The target is the chemotaxis protein CheW from Alphaproteobacteria.

Target sequence: MSAVEAQTEDWNENDGAAGVTTSDNQLLTFYLDQQIFGIPVKYIKDIFKSTEITKVPLAPLEVAGVVNLRGHIVTAIDLRQKLCISPPKDGLQAAMNIAVDVGEEMYSFIVDKVADVTMFSKKDFEDNPTTLDEKLKELSMGIYKLEGKLLIVLDVKKIINCAEKQ

Starting minibinder: SAEIRRNPAKMMRMLRLMRRGATRAEFRRHFESLTDSELRWFTLLFRVIAGMTPQAARVQGVHREVRRARGM

Co-folded model of the target and the binder:
Amino acid sequence: MSAVEAQTEDWNENDGAAGVTTSDNQLLTFYLDQQIFGIPVKYIKDIFKSTEITKVPLAPLEVAGVVNLRGHIVTAIDLRQKLCISPPKDGLQAAMNIAVDVGEEMYSFIVDKVADVTMFSKKDFEDNPTTLDEKLKELSMGIYKLEGKLLIVLDVKKIINCAEKQ
Amino acid sequence: SAEIRRNPAKMMRMLRLMRRGATRAEFRRHFESLTDSELRWFTLLFRVIAGMTPQAARVQGVHREVRRARGM
Repeated sequence: MSAVEAQTEDWNENDGAAGVTTSDNQLLTFYLDQQIFGIPVKYIKDIFKSTEITKVPLAPLEVAGVVNLRGHIVTAIDLRQKLCISPPKDGLQAAMNIAVDVGEEMYSFIVDKVADVTMFSKKDFEDNPTTLDEKLKELSMGIYKLEGKLLIVLDVKKIINCAEKQ
Repeated sequence: SAEIRRNPAKMMRMLRLMRRGATRAEFRRHFESLTDSELRWFTLLFRVIAGMTPQAARVQGVHREVRRARGM
């Protein structure tokens, strides 16, 4: 188990109550273009700077390729492509990677830059506004309001499985 | 072209098997469950991934055995 995973699994940020496990409201925040997003820390195994990505033949556009992460071949997902956000001017070389573990599958989410790990109050969580872009609504769980902007909480399970559901 | 959407799912299943240290028989069953088109797509995939780890090279060997059994 990675040091990050062990910390997040043992960390209790629920107002300091004893014995409570890591909750979905502790988020790693990151940017795609000018928009801030979050994913629950419980999924996160590693954060690393972009490395060479091996292209996968005939893969869907959102699959950037695969990477070798410490001896494991891990699928890299281009979150800008998945969320229909325009490509960055600098390409993927300046990007950061968030390694996530969902069940027995590991993925690398490619993002523009990583911000912070922040605990949010569950009472501040809101449903997606009706005016939110349809792709973002489809792939998110809801939002937190920040000073004059929205933090969009992505649904990790939908990110990795949405296009393949029948 | 119709297999593009399904190929990442089949690759992910193989990667799960690799991560958990699956047996040769488990990999063989995985490849035997594939259509001819999917099995051919894995040929393309292994051209790029077999050199990434020693395990990938071994799994490529199982893929080749299944292809030969189908006369491909």

All structures and outcomes here come from computation, and no affinity has been measured.

Q: The starting design is the reference, and its Leu44, in helix 3, rests against target Pro57. Is L44P a predicted gain, loss or wash?

A: A large loss. Pro44 makes no lasting contact, and binder Met11 leaves target Val56. Proline lacks a backbone NH and probably distorts the helix.

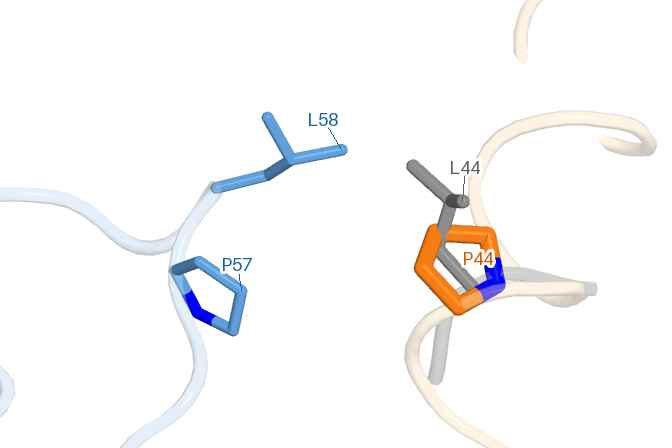
L44P near target Pro57 and Leu58, with the old side chain gray, the new one orange and target residues blue. Here and below, any dashes link polar atoms that lie close in one sampled model; the discussion ignores those that don't recur across predictions.

Q: Binder Met52, in helix 3, touches target Thr54, Val66, Val67, Asn68 and Ile73, and its backbone hydrogen-bonds to Asn68. Imagine a variant differing only by M52A. How would its predicted affinity compare?

A: Much lower. Ala52 keeps only Ile73 and loses the hydrogen bond. A long, flexible side chain seems necessary to fill this largely nonpolar patch.

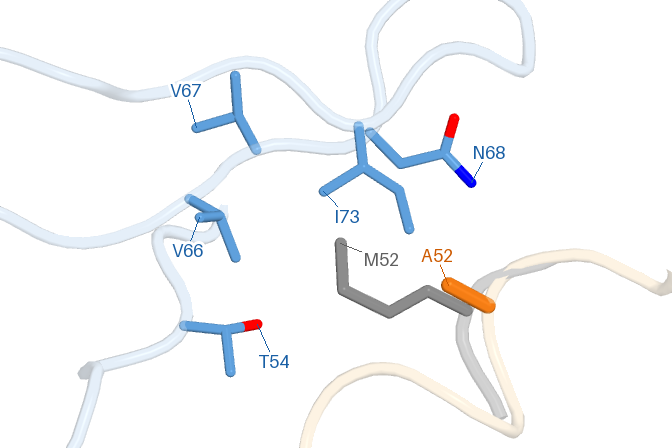
M52A with target Thr54, Val66, Val67, Asn68 and Ile73.

Q: Binder Leu15, in helix 1, lies against target Ile73, which binder Met18 (helix 1) and Ala56 (helix 4) only graze. Does L15Q+M18Y+A56G weaken predicted binding?

A: Yes, greatly, and no reliable bound structure emerges. Polar glutamine may suit Ile73 poorly, but the mutations cannot be judged separately.

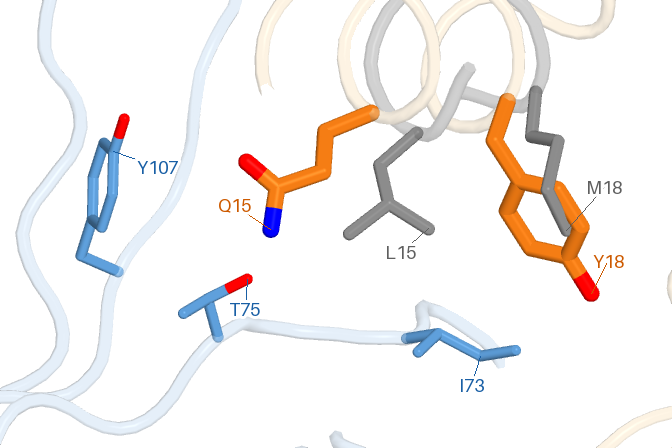
L15Q and M18Y overlaid on the reference pose, with target Ile73, Thr75 and Tyr107.

Q: Binder Arg58, in helix 4, has no stable contact with the target. Does R58E enhance predicted affinity?

A: No, it is comparable, and the reference stays. Glu58 also makes no contact, which probably explains why reversing the charge matters so little.

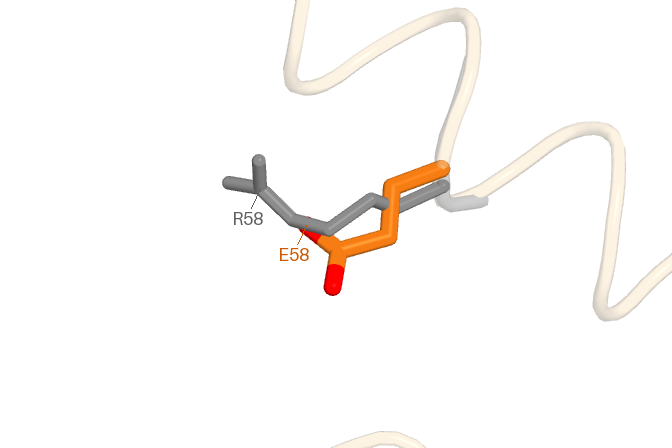
R58E, with no target residue near enough to draw.

Q: Binder Leu45, in helix 3, sits against target Val56. True or false: L45Y boosts predicted affinity.

A: False; it falls sharply. Tyr45 still touches Val56, but binder Met11 loses that residue and binder Leu44 loses target Pro57. The bulky ring may crowd its neighbors out.

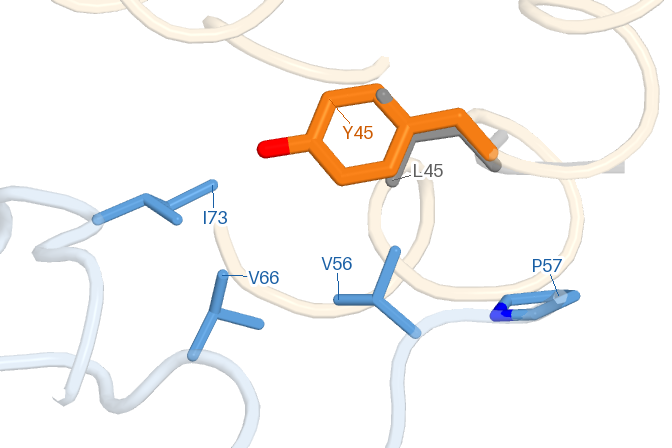
L45Y with target Val56, Pro57, Val66 and Ile73.

Q: L45Q replaces the same leucine beside target Val56. Predicted gain, loss or wash?

A: A loss, though a milder one. Gln45 hydrogen-bonds to the backbone of target Pro57, but both it and binder Met11 give up Val56, and other contacts rearrange. Together, these variants suggest the site prefers a medium-sized nonpolar side chain.

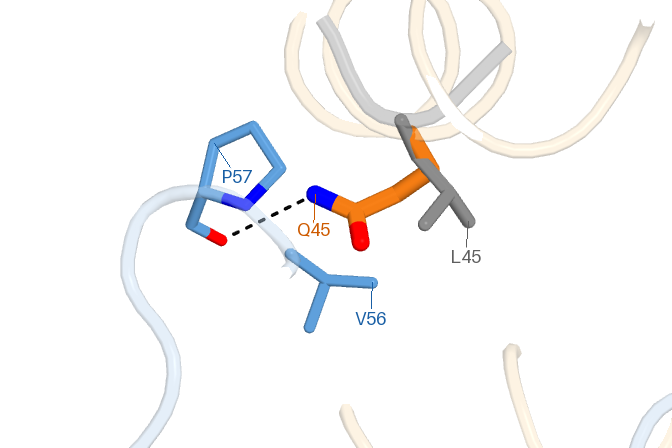
L45Q with target Val56 and Pro57.

Q: Binder Trp41, in helix 3, touches target Val56 and Leu58 and hydrogen-bonds to the Pro57 backbone. How would predicted affinity compare with W41Y?

A: It is higher, and this variant becomes the reference. Tyr41 keeps the hydrogen bond and lies against Pro57 and Leu58. Binder Arg6 reaches target Leu58 and binder Val48 reaches Pro57, while binder Leu45 leaves Val56. The smaller ring, still a hydrogen-bond donor, may fit this loop better in the present setting.

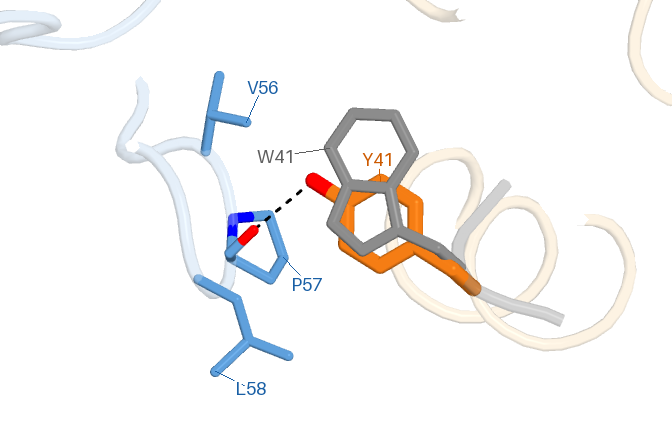
W41Y with target Val56, Pro57 and Leu58.

Q: Binder Ile4, in helix 1, now only brushes target Leu58. Does I4L weaken predicted binding?

A: No, it is equivalent and is not kept. Leu4 brushes the same residue, and binder Arg5 picks up target Pro60. Exchanging similar side chains at so light a contact plausibly changes little.

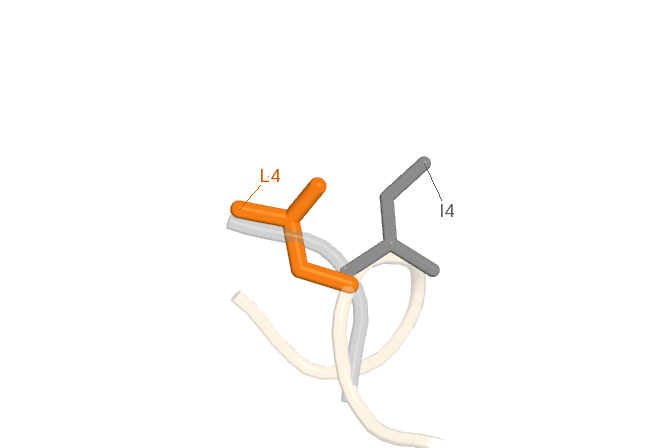
I4L, with no target residue within drawing range.

Q: I4E puts a charge at that same light contact with target Leu58. Is predicted affinity enhanced?

A: No, it is again comparable, so Ile4 stays. Glu4 has no persistent contact, suggesting that this position contributes little.

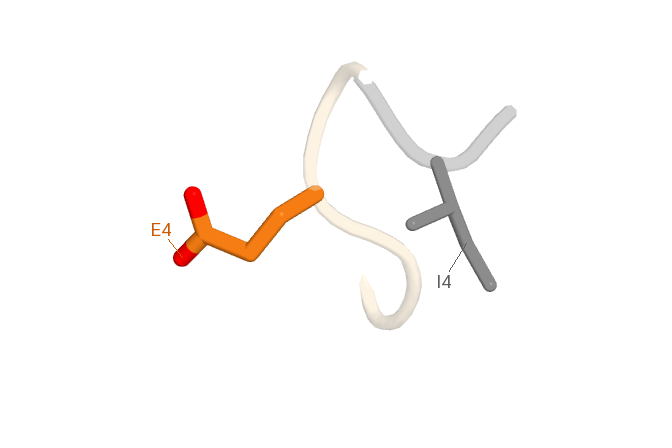
I4E, with no target residue close enough to show.

Q: In helix 1, binder Glu3 touches target Leu58, while binder Arg16 lies along target Glu104 and forms a salt bridge with Glu105. Binder Ala56 grazes target Ile73. True or false: E3D+R16I+A56K boosts predicted affinity.

A: False; it drops steeply, leaving no trustworthy pose. Isoleucine cannot pair with the acidic loop, a plausible cost, but the other mutations may share the blame.

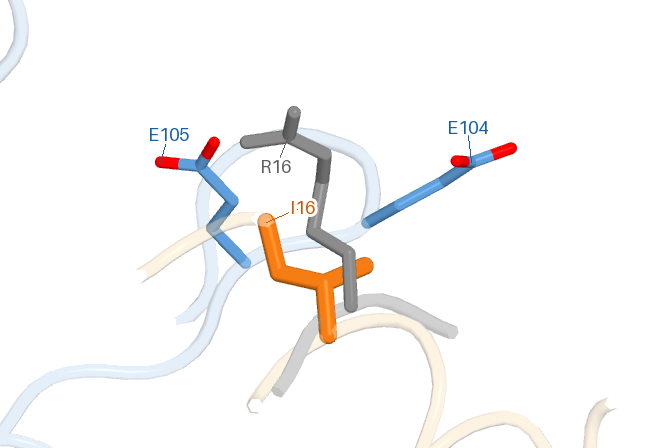
R16I overlaid on the reference pose, with target Glu104 and Glu105.

Q: Binder Arg5, in helix 1, touches target Leu58 and hydrogen-bonds to the Ala59 backbone. Is R5Y a predicted gain, loss or wash?

A: A loss. Tyr5 finds no stable partner, although binder Ile49 gains contact with target Ile73. In this setting, the ring apparently gives up arginine's contacts without replacing them.

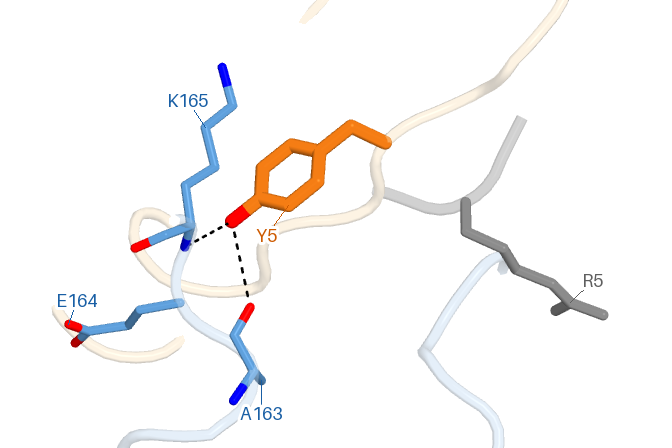
R5Y near target Ala163, Glu164 and Lys165, with the old binder overlaid on the new pose.

Q: Binder Met12, in helix 1, rests on target Thr75 and Tyr107. How would predicted affinity compare with M12T?

A: It is higher, giving a new reference that carries W41Y+M12T. Thr12 touches target Glu105 instead. A small polar residue may suit the edge of the acidic loop, though the contacts alone do not explain the gain.

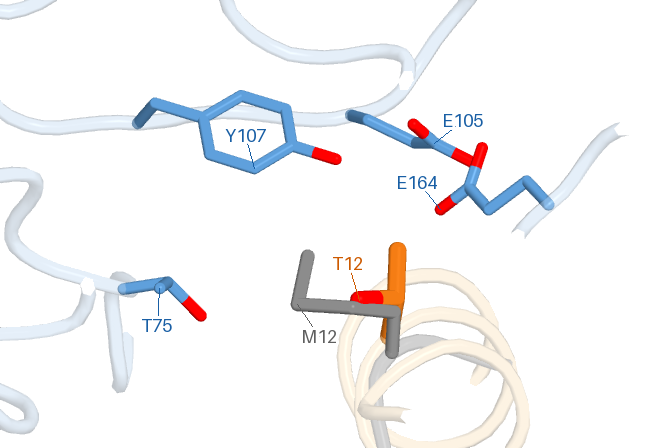
M12T with target Thr75, Glu105, Tyr107 and Glu164.

Q: Binder Arg5 hydrogen-bonds to the backbone of target Ala59, while binder His30 (helix 2) and Arg58 have no regular target contact. Does R5Y+H30F+R58E weaken predicted binding?

A: Yes, severely. None of the new residues holds on to the target. On earlier references R5Y alone hurt and R58E was neutral, so the lost hydrogen bond is a suspect, but H30F is untested alone.

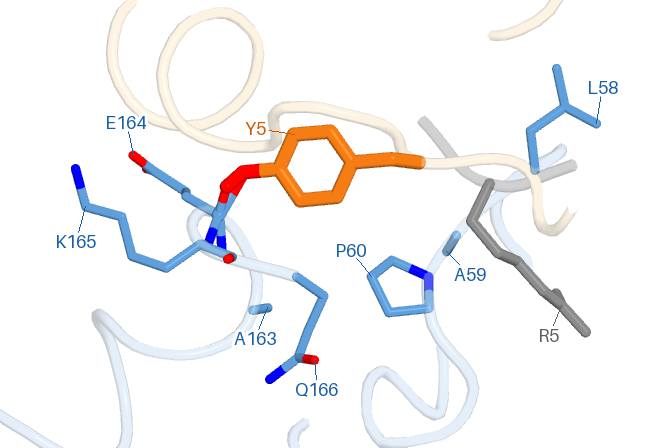
R5Y with target Leu58, Ala59, Pro60 and Ala163 through Gln166.

Q: Binder Ala56 makes only glancing contact with target Ile73. Does A56S enhance predicted affinity?

A: No, it is greatly diminished. Ser56 still grazes Ile73. Binder Arg20 loses its salt bridge to target Glu104, whose backbone now hydrogen-bonds to binder Arg19. The local contact cannot explain so large a drop; serine's lower helix propensity may unsettle helix 4.

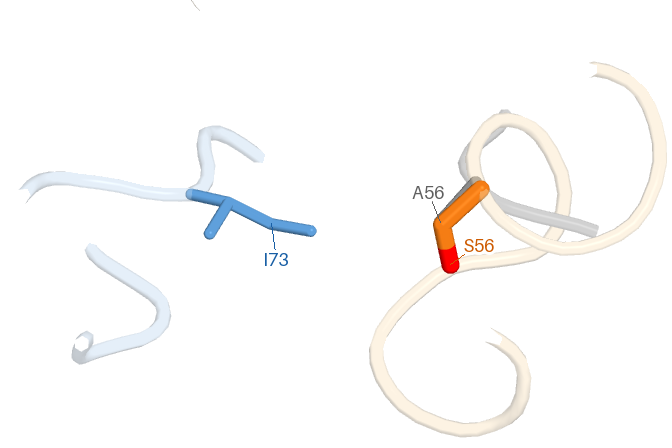
A56S with target Ile73.

Q: Binder Ile4 brushes target Leu58, and binder Thr12 touches target Glu105. Binder Arg19, also in helix 1, forms a salt bridge with target Asp101 and rests on Met106. True or false: I4Y+T12A+R19T boosts predicted affinity.

A: False; it falls a long way, and the binder shifts position. Tyr4 still brushes Leu58, Ala12 loses contact, and Thr19 merely skims target Ile73, Glu104 and Met106. The missing salt bridge is a likely contributor, though no variant isolates it.

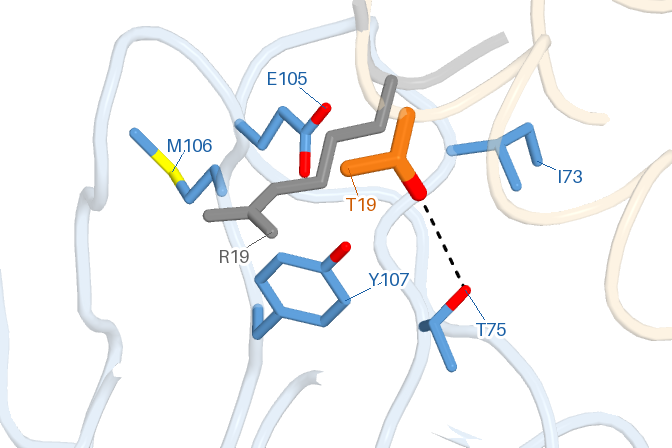
R19T near target Ile73, Thr75, Glu105, Met106 and Tyr107, with the old binder overlaid on the new pose.

Q: Binder Tyr41 lies against target Pro57 and Leu58 and hydrogen-bonds to the Pro57 backbone. Is Y41E a predicted gain, loss or wash?

A: A large loss. Glu41 makes no lasting contact. A carboxylate can neither cover this nonpolar loop nor donate a hydrogen bond to a backbone carbonyl, which likely explains the result.

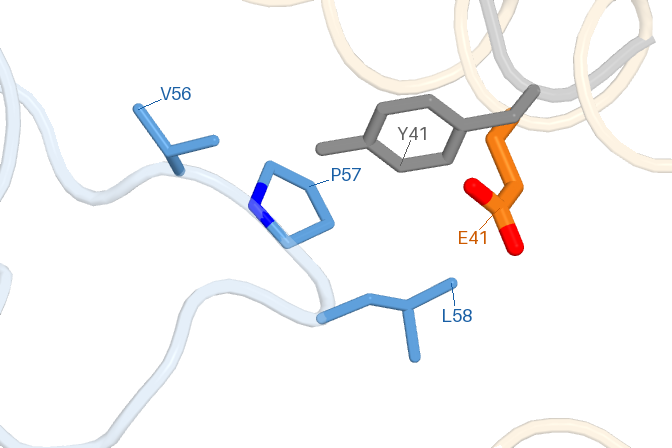
Y41E with target Val56, Pro57 and Leu58.

Q: Binder Ala56 just reaches target Ile73. How would predicted affinity compare with A56G alone?

A: Much lower. Gly56 loses the contact, despite new ones made by binder Met11 and Arg19. Like serine, glycine favors helices less than alanine does, so Ala56 may mainly support the binder's shape. This mutation could also have contributed to the earlier L15Q+M18Y+A56G result.

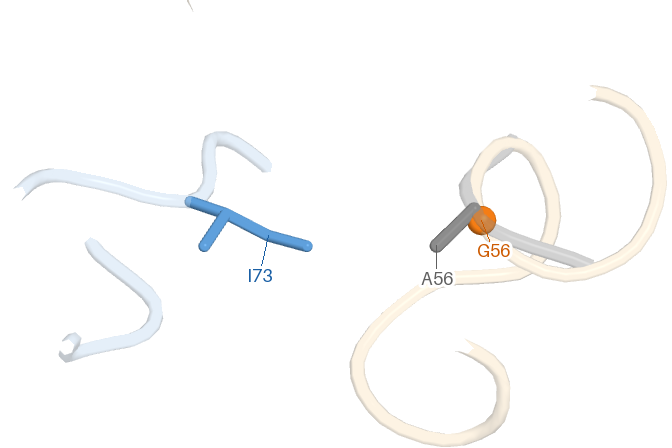
A56G with target Ile73.

Q: Binder Arg5 hydrogen-bonds to the backbone of target Ala59, and binder Pro8, in helix 1, touches target Pro60. Binder Tyr41 holds target Pro57 and Leu58. Does R5Y+P8L+Y41W weaken predicted binding?

A: No, it strengthens it, and this variant becomes the reference. Tyr5 now lies against target Pro60, Cys162 and Ala163 and hydrogen-bonds to Glu62. Leu8 keeps Pro60, Trp41 touches Val56 and retains the Pro57 hydrogen bond, and binder Ile4 gains Ala59. R5Y alone hurt earlier, and tyrosine had outdone tryptophan at position 41, so context seems to matter. Replacing proline may let helix 1 seat Tyr5, but no single mutation can be credited.

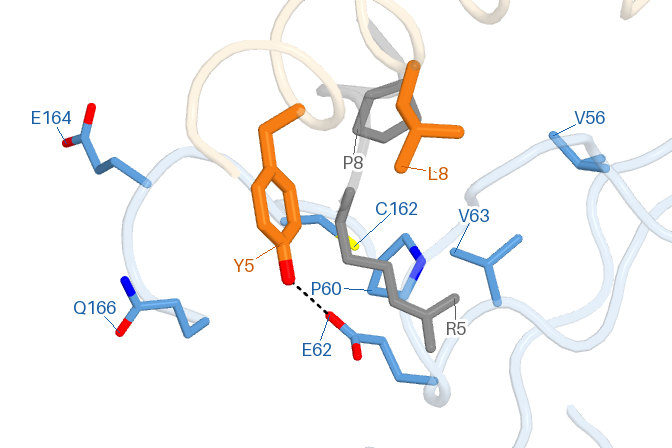
R5Y and P8L near target Val56, Pro60, Glu62, Val63, Cys162, Glu164 and Gln166, with the old binder overlaid on the new pose.

This is the best design overall, predicted to bind far better than the start through a confidently modelled interface. It carries R5Y+P8L+M12T, with Trp41 restored.

Final sequence: SAEIYRNLAKMTRMLRLMRRGATRAEFRRHFESLTDSELRWFTLLFRVIAGMTPQAARVQGVHREVRRARGM

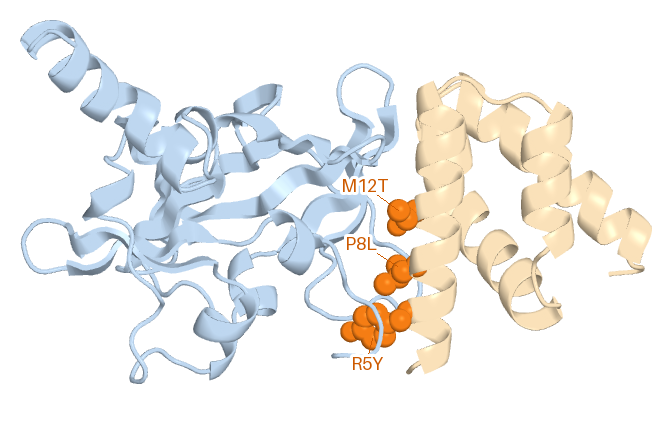
The final complex, with the target pale blue, the binder pale orange and side chains that differ from the start as orange spheres.

The predictions favor a binder that covers CheW's nonpolar surface with helices 1 and 3. They favor a long hydrophobic residue at binder position 52, spanning target Thr54, Val66 to Asn68 and Ile73, and leucines at 44 and 45 against target Pro57 and Val56. Position 41 suits an aromatic residue that hydrogen-bonds to the Pro57 backbone. Binder Met11, Leu15, Val48 and Ile49 complete this surface, though none was tested alone.

Beside target Asp101, Glu104 and Glu105, the best models keep binder Arg16, Arg19 and Arg20 as salt-bridge partners and prefer threonine to methionine at 12. Binder Tyr5 is favored near target Pro60 and Glu62, but only as tested alongside Leu8 and Trp41. Binder positions 4 and 58 appear tolerant.

The predictions argue against proline at 44, alanine at 52, tyrosine or glutamine at 45 and glutamate at 41. They also favor leaving binder Ala56 alone, however lightly it touches the target.